# Designing a nanobody against TsaE

The target is TsaE from Desulfobacterales, a protein involved in making the tRNA modification threonylcarbamoyladenosine.

Target sequence: MNAGSSNRPGAFEREFLTRSANQTMALGYALGSALKRPLALFLFGDLGSGKTAFVQGLAPGLGVPGTVAVTSPTYTLVNEYPGRLPLFHVDLYRLPSPADPDEIGLLEIFEENGIVAVEWAERLHAGDLPTCRLDLFFTVTGDSTRSIRIIAYGLDLPDLLKDIDV

Starting nanobody: QVQLQESGGGLVQAGGSLRLSCAAAGRTSDIYIMGWFRQAPGKEREFVGTMDTRVDFTYYADSVKGRFIISRDNAKNTVYLQMNSLKPEDTAVYYCAASKRFFTSESRVDYWGQGTQVTVSS

Co-folded model of the target and the binder:
């Protein structure tokens, strides 16, 4: 699913290789620490590919206390965590493809002043993705190893990705 | 300018425990990442663990995960390294490190302590 969004000027891609769930979590922390403005993150990848571990790091990077348990909201659809920027953790796993973002209130969540991390973003039509966003593609490359490709759509987002270091 | 002072090093038998402390003084308002490195005889200094003291996020080297625990006391500007199930290969000089940036390598560390010796006998 790359129609429309892949045509934007300024698209930028960076690949991160991790060798453990801890490293995937640290990548999430590094990105969360760098995010200063509201943004939607769309997470693509199979079960066990590291999406939830990434969000578990993203949360403390955004200032969510480490004592707060961050789990995939598979049944609740959305969990909200207070932080420096609020984190809306969305899991579309249980929804049909394509999911209607209006029916789950996703469009309203995108308008909140926070970070929206959407697991199982494959459930959405490409036309429902915001123009300014990060797409994250998680691939299992070995028993403990993962590839996380991050594609930035938006004028200031490529500079953000260039500064990430784990 | 920040000064870091480690304490708590010493000699301990294998299987034992030891707790190190690192007190931060000076201009600490922008220093919220604190952690530990160690240097064994004849080896390069290596990362042990780090903590974002604002949110208690911790990250550990694989060799110590599950045995070492970083904690903090904000009132004292102090972080601790609780070292459990110690092994002879944990013998090293342990250095406190501090930064405004998350670190797992020396290049991102802004301030270093003087180091404290930990010796684990078999």
């Amino acid at each position: 699913m790359n129609a429309g969004s892949s045509n934007r000027p300024g698209a930028f891609e960076r690949e991160f290789l991790t060798r453990s769930a801890n490293q995937t979590m640290a990548l999430g922390y590094a990105l969360g620490s760098a995010l200063k403005r509201p943004l939607a993150l769309f997470l693509f990848g199979d079960l066990g590919s590291g999406k939830t571990a990434f969000v578990q790091g993203l949360a403390p990077g955004l200032g969510v206390p480490g004592t707060v348990a961050v789990t995939s909201p598979t049944y609740t659809l959305v969990n909200e965590y207070p932080g420096r920027l609020p984190l809306f953790h969305v899991d579309l796993y249980r929804l049909p493809s394509p999911a209607d973002p209006d029916e789950i209130g996703l469009l309203e969540i995108f308008e909140e002043n926070g970070i929206v991390a959407v697991e199982w973003a494959e459930r959405l039509h490409a036309g429902d993705l915001p123009t300014c966003r990060l797409d994250l593609f998680f691939t299992v490359t070995g028993d403990s190893t993962r590839s996380i490709r991050i594609i930035a759509y938006g004028l200031d987002l490529p500079d953000l990705l260039k500064d990430i270091d784990v | 300018q920040v000064q870091l002072q480690e304490s708590g090093g010493g000699l301990v038998q294998a299987g034992g425990s030891l707790r190190l402390s690192c007190a931060a003084a000076g201009r600490t308002s922008d220093i919220y990442i604190m952690g530990w490195f160690r240097q064994a005889p004849g080896k390069e200094r290596e990362f042990v663990g780090t903590m974002d003291t604002r949110v208690d996020f911790t990250y550990y080297a694989d060799s110590v995960k599950g045995r070492f625990i970083i904690s903090r006391d904000n009132a004292k500007n102090t972080v601790y390294l609780q070292m459990n199930s110690l092994k002879p290969e944990d013998t090293a000089v342990y250095y406190c490190a501090a930064s405004k940036r998350f670190f797992t390598s020396e290049s991102r560390v802004d301030y270093w302590g003087q180091g404290t010796q930990v010796t684990v006998s078999s």

The site combines helical target residues (Asn22, Gln23, Met25, Ala26, Tyr29, Ala30, Ser33, Ala34, Pro60, Asp163) with loop residues (Ser20, Asp165, Val166). Numbering is sequential along each chain, without an antibody scheme. All structures and effects on binding here are computed predictions, not measurements.

Initially, the nanobody's CDR2 lies against target Tyr29 and its surroundings, while CDR3 reaches Tyr29 and Asp165. All mutations are in the nanobody, and each variant is built on and compared with the current lead, the best design so far.

## Variant 1

What does p.Ile33Tyr + p.Ser99Asn + p.Phe103Tyr do? Ile33 in CDR1 only grazes target Tyr29, and CDR3's Ser99 and Phe103 have no stable target contact.

The combination is expected to help and becomes the current lead. Tyr33 packs against and hydrogen-bonds to target Tyr29, Tyr103 hydrogen-bonds to target Asp163 and rests on Asp165, and Asn99 makes no lasting contact. Framework Tyr60 and Asp62 gain hydrogen bonds around target Asn22, while binder Val55 loses packing. Tyrosine's pairing of ring and hydroxyl plausibly suits both spots, though no mutation is isolated.

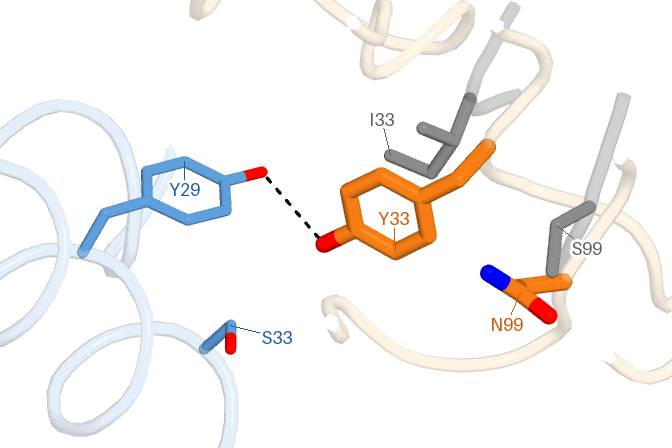
Mutations p.Ile33Tyr + p.Ser99Asn beside target Tyr29 and Ser33, with old side chains gray, new ones orange and target residues blue. Throughout, dashed lines are the polar contacts of just the one model drawn; a bond that most other predictions lack is treated as absent in the text.

## Variant 2

How does p.Tyr33Ala + p.Lys100Ser + p.Arg108Ala fare? Tyr33 holds target Tyr29. In CDR3, Lys100 has no regular partner, while Arg108 forms salt bridges with target Asp163 and Asp165.

This is expected to hurt badly, and no reliable pose emerges. Removing both an aromatic contact and a complementary charge probably weakens separate parts of the interface.

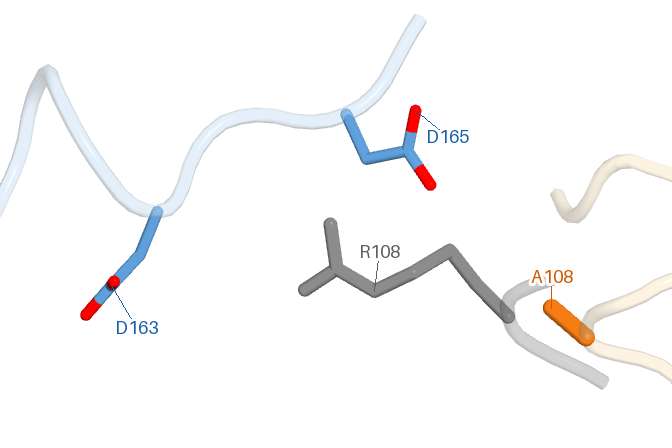
Mutation p.Arg108Ala with target Asp163 and Asp165.

## Variant 3

What follows from p.Phe57Tyr + p.Phe102Leu + p.Ser105Leu? CDR2's Phe57 packs against target Tyr29 and Pro60. CDR3's Phe102 covers target Ala26, Tyr29, Ala30 and Val166, and Ser105 brushes Asp165.

Together they are expected to hurt greatly, leaving the placement uncertain. Leucine may cover the helix less well than a flat ring, but the added hydroxyl at 57 or bulk at 105 could also be responsible.

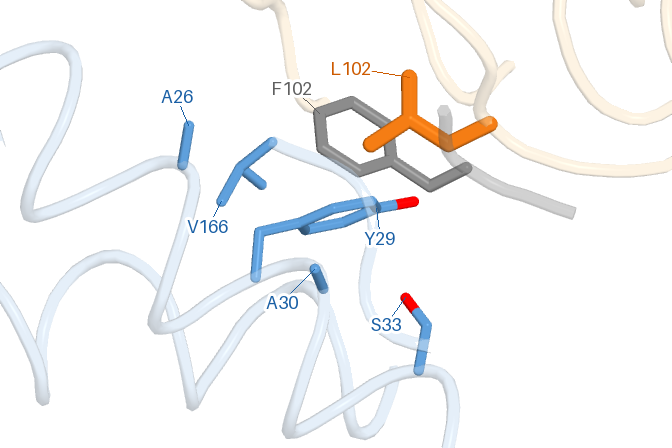
Mutation p.Phe102Leu with target Ala26, Tyr29, Ala30, Ser33 and Val166.

## Variant 4

What is the effect of p.Arg108Tyr, at the residue that pairs with target Asp163 and Asp165?

Alone, it is expected to hurt severely. Tyr108 merely skims target Asp165, and the salt bridges are gone. A rigid, neutral ring appears a poor substitute for a flexible cation beside these carboxylates.

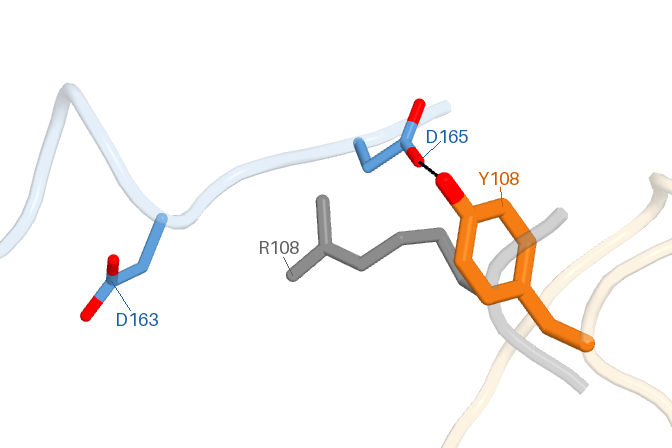
Mutation p.Arg108Tyr with target Asp163 and Asp165.

## Variant 5

Where does p.Asp52Pro + p.Tyr59Glu + p.Phe102Gly take the design? In CDR2, Asp52 hydrogen-bonds to target Tyr29, and Tyr59 lies on target Asn22, Met25 and Ala26. Phe102 covers the helix around target Ala30.

The set is expected to hurt heavily, with no dependable binding geometry. It removes aromatic surface and a hydrogen-bond acceptor, and proline may distort CDR2, so the causes cannot be separated.

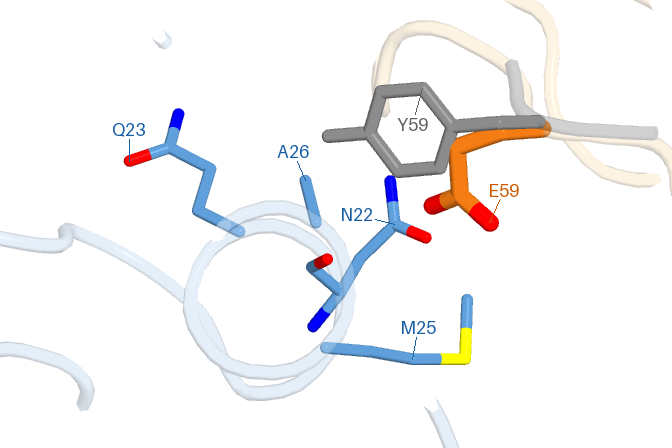
Mutation p.Tyr59Glu, overlaid on the earlier pose, with target Asn22, Gln23, Met25 and Ala26.

## Variant 6

How about p.Asp52Trp alone, replacing a hydrogen-bond partner of target Tyr29?

It is expected to hurt a great deal, and the nanobody cannot be placed with confidence. Tryptophan lacks the carboxylate and is much larger, so it may crowd the binder rings gathered around target Tyr29.

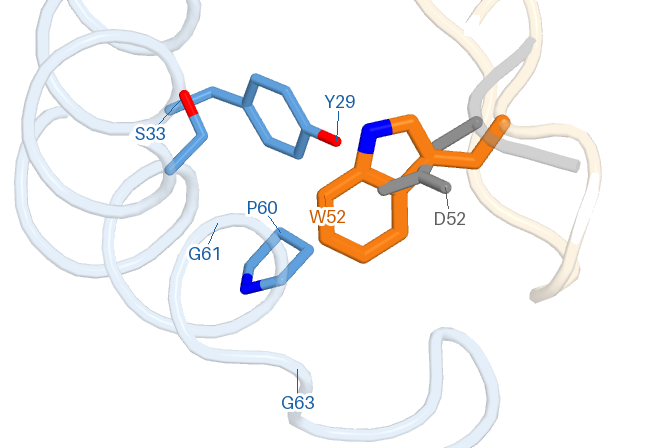
Mutation p.Asp52Trp, overlaid on the earlier pose, with target Tyr29, Ser33, Pro60, Gly61 and Gly63.

## Variant 7

What comes of p.Tyr33Ala + p.Phe57Pro + p.Arg108Ala? Tyr33 and Phe57 both press on target Tyr29, and Arg108 engages the target's aspartates.

As with variant 2, which shares both alanines, the change is expected to hurt sharply and yields no trustworthy pose. Proline removes another ring and may bend the backbone, but its own cost is hidden.

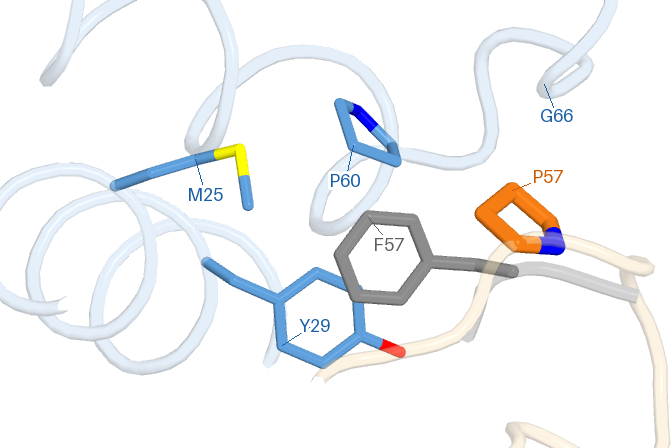
Mutation p.Phe57Pro, overlaid on the earlier pose, with target Met25, Tyr29, Pro60 and Gly66.

## Variant 8

What does p.Tyr32Asn do at a CDR1 position with no stable target contact?

It is expected to help, and the current lead now carries it. Asn32 has no steady partner on the target either, so contacts do not explain the gain. An effect on the loop presenting binder Tyr33 is conceivable.

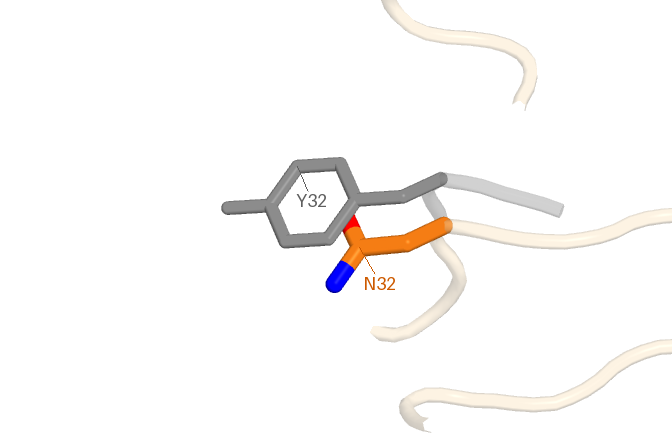
Mutation p.Tyr32Asn, with no target residue near enough to draw.

## Variant 9

How does the design respond to p.Tyr33Glu, where the old side chain both packs on and hydrogen-bonds to target Tyr29?

This single mutation is expected to hurt badly, and no convincing pose results. Glutamate can accept a hydrogen bond but has no ring, which suggests that packing matters here. Its charge may also be unwelcome near binder Asp52.

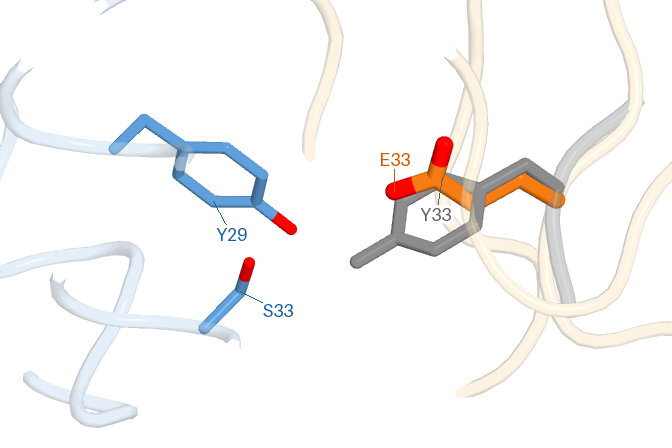
Mutation p.Tyr33Glu, overlaid on the earlier pose, with target Tyr29 and Ser33.

## Variant 10

What happens with p.Ile31Leu, at another CDR1 residue lacking regular target contact?

The swap is expected to hurt. Leu31 also makes no lasting contact, so the interface offers no explanation. Isoleucine's different branching might better support the loop.

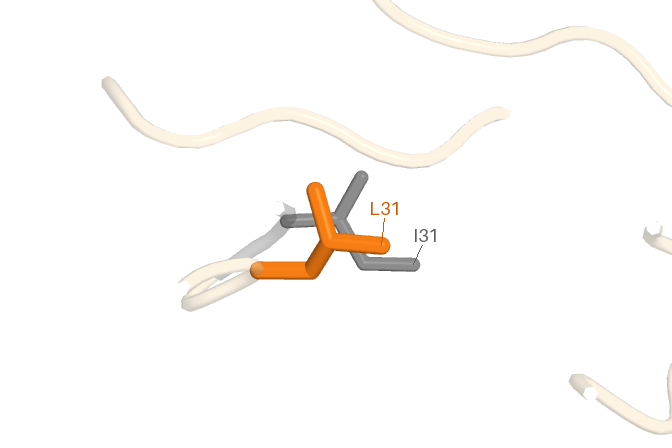
Mutation p.Ile31Leu, with no target residue near enough to draw.

## Variant 11

What results from p.Ile31Leu + p.Tyr103Phe + p.Thr104Leu? Ile31 has no steady target partner, Tyr103 hydrogen-bonds to target Asp163, and CDR3's Thr104 bonds backbone to backbone with target Asp165.

These are expected to hurt greatly, and the pose is unresolved. Leu31 is already unfavorable alone. Phenylalanine also lacks the hydroxyl for target Asp163, and Leu104 could disturb the backbone pairing.

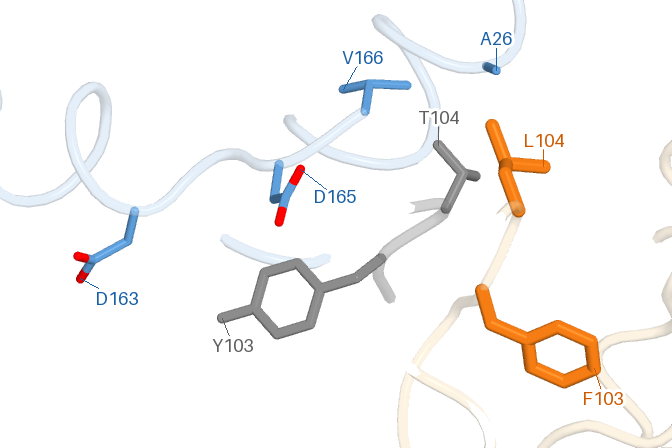
Mutations p.Thr104Leu + p.Tyr103Phe with target Ala26, Asp163, Asp165 and Val166.

## Variant 12

How does p.Tyr103Arg + p.Thr104Met + p.Ser105Arg perform? Tyr103 engages target Asp163 and Asp165, Thr104 holds the backbone of Asp165, and Ser105 grazes that residue.

The rewritten stretch is expected to hurt severely, with no credible placement. Although arginines complement aspartates, these long side chains may not fit where the loop runs so close to the target.

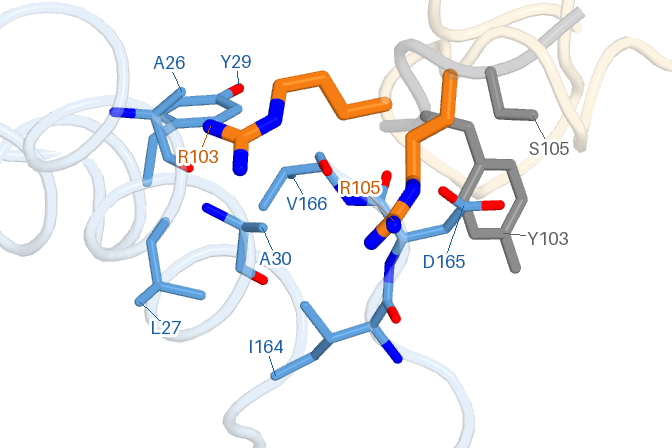
Mutations p.Tyr103Arg + p.Ser105Arg, overlaid on the earlier pose, with target Ala26, Leu27, Tyr29, Ala30, Ile164, Asp165 and Val166.

## Variant 13

What about p.Tyr33Glu + p.Tyr103Phe + p.Arg108Lys? Tyr33 grips target Tyr29, while Tyr103 and Arg108 both engage target Asp163 and Asp165.

The combination is expected to hurt heavily. Glu33 keeps a hydrogen bond to target Tyr29 without the packing, Phe103 loses steady contact, and Lys108 only brushes target Asp165. Binder Arg101 loses its salt bridge to target Asp163, although binder Val55 gains packing. Glu33 could account for much of the drop, given variant 9.

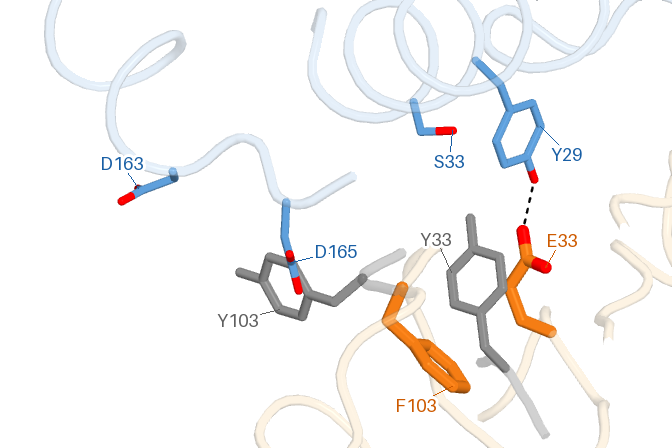
Mutations p.Tyr33Glu + p.Tyr103Phe with target Tyr29, Ser33, Asp163 and Asp165.

## Variant 14

What is the outcome of p.Asn99Ser + p.Tyr103Phe + p.Arg108Gly? Asn99 has no stable target contact, whereas Tyr103 and Arg108 bond to the acidic patch.

This is expected to hurt, though less drastically than tyrosine at 108. Ser99 has no steady partner, and Phe103 and Gly108 just skim target Asp165. New hydrogen bonds may partly compensate: binder Tyr59 to target Asn22, Arg101 to the backbone of target Asp163, and Ser105 to target Asp165. Charge at 108 thus seems useful, but not essential for a pose.

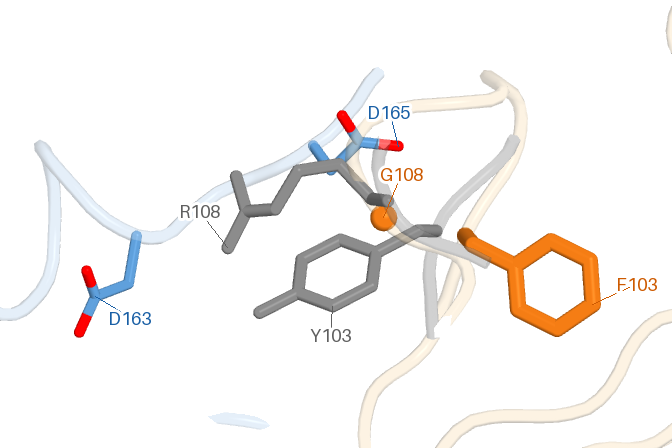
Mutations p.Arg108Gly + p.Tyr103Phe with target Asp163 and Asp165.

## Variant 15

How does p.Met34Val + p.Val55Gly + p.Arg108Lys compare? Neither CDR1's Met34 nor CDR2's Val55 now contacts the target consistently, while Arg108 bridges to both target aspartates.

The set is expected to help and becomes the current lead. Lys108 keeps the salt bridge to target Asp163 and packs on Asp165, which gains hydrogen bonds from the backbones of binder Thr104 and Ser105. Val34 and Gly55 make no lasting contact. Lysine may let CDR3 settle while preserving charge, but it does not do so in variant 13, and the credit cannot be assigned.

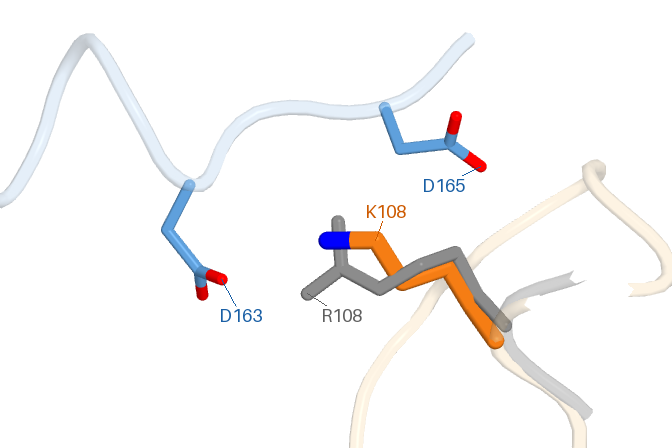
Mutation p.Arg108Lys with target Asp163 and Asp165.

## Variant 16

What does p.Tyr33His + p.Phe57Ser + p.Ser105Ala bring? Tyr33 holds target Tyr29, Phe57 lies on target Met25, Tyr29 and Pro60, and Ser105's backbone bonds to target Asp165.

It is expected to hurt sharply, with no reliable pose. Alanine could keep a backbone bond, so the likelier cause is the shrinking of the aromatic cover around target Tyr29.

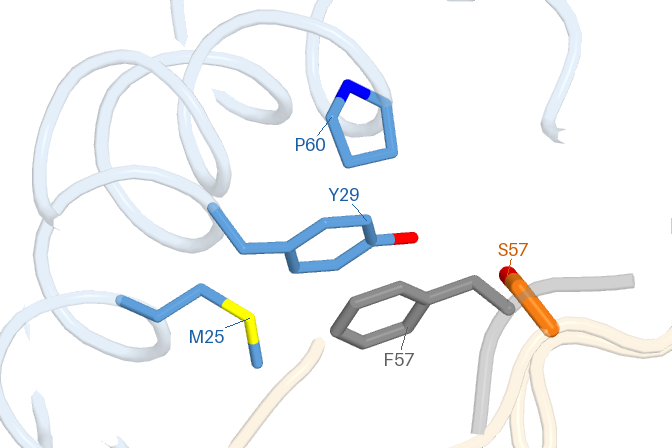
Mutation p.Phe57Ser, overlaid on the earlier pose, with target Met25, Tyr29 and Pro60.

## Variant 17

How does p.Tyr33Trp + p.Arg101Phe + p.Tyr103Arg fare? Tyr33 engages target Tyr29, while CDR3's Arg101 forms a salt bridge with target Asp163 and Tyr103 hydrogen-bonds to it.

These mutations are expected to hurt greatly, leaving the docking uncertain. Exchanging the places of charge and ring may spoil the fit around target Asp163, and tryptophan may be too bulky at 33.

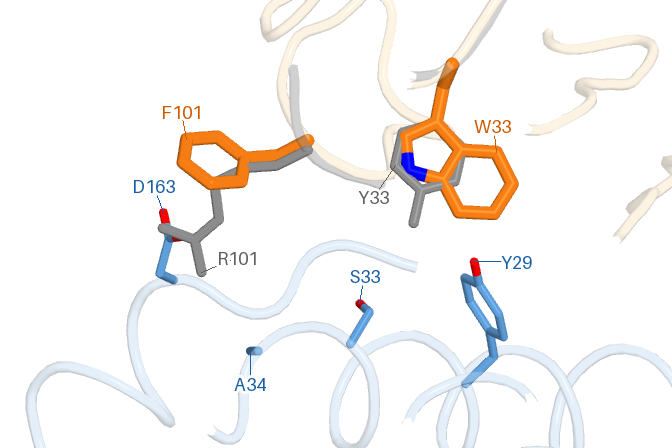
Mutations p.Arg101Phe + p.Tyr33Trp, overlaid on the earlier pose, with target Tyr29, Ser33, Ala34 and Asp163.

## The resulting design

The best design is variant 15, carrying p.Tyr32Asn + p.Ile33Tyr + p.Met34Val + p.Val55Gly + p.Ser99Asn + p.Phe103Tyr + p.Arg108Lys. It is predicted to bind far better than the start, with a confidently modelled interface.

Final sequence: QVQLQESGGGLVQAGGSLRLSCAAAGRTSDINYVGWFRQAPGKEREFVGTMDTRGDFTYYADSVKGRFIISRDNAKNTVYLQMNSLKPEDTAVYYCAANKRFYTSESKVDYWGQGTQVTVSS

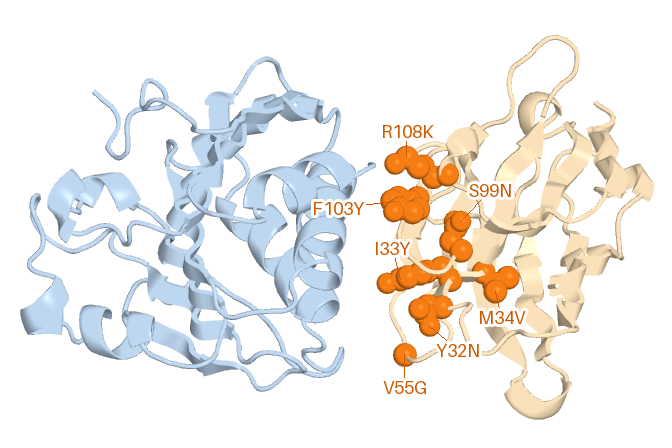
The final complex, with the target pale blue, the nanobody pale orange and side chains that differ from the start as orange spheres.

## What this target wants

The predictions favor aromatic packing around target Tyr29, supplied by binder Tyr33, Phe57 and Phe102, with Tyr33 adding a hydrogen bond. Binder Tyr59 extends the cover over target Asn22, Met25 and Ala26. Framework Asp62, Lys65 and the backbone of Tyr60 hydrogen-bond to Asn22, though none is varied here.

At target Asp163 and Asp165, the predictions favor positive side chains at binder 101 and 108, tyrosine at 103, and small residues at 104 and 105, whose backbones reach Asp165. Much of this evidence comes from combined mutations. Away from the contacts, they favor Asn32 and Ile31.

Single mutations argue against glutamate at binder 33, tryptophan at 52, tyrosine at 108 and leucine at 31. Combined ones caution against stripping the aromatic rings or crowding the CDR3 tip with long side chains, even positively charged ones.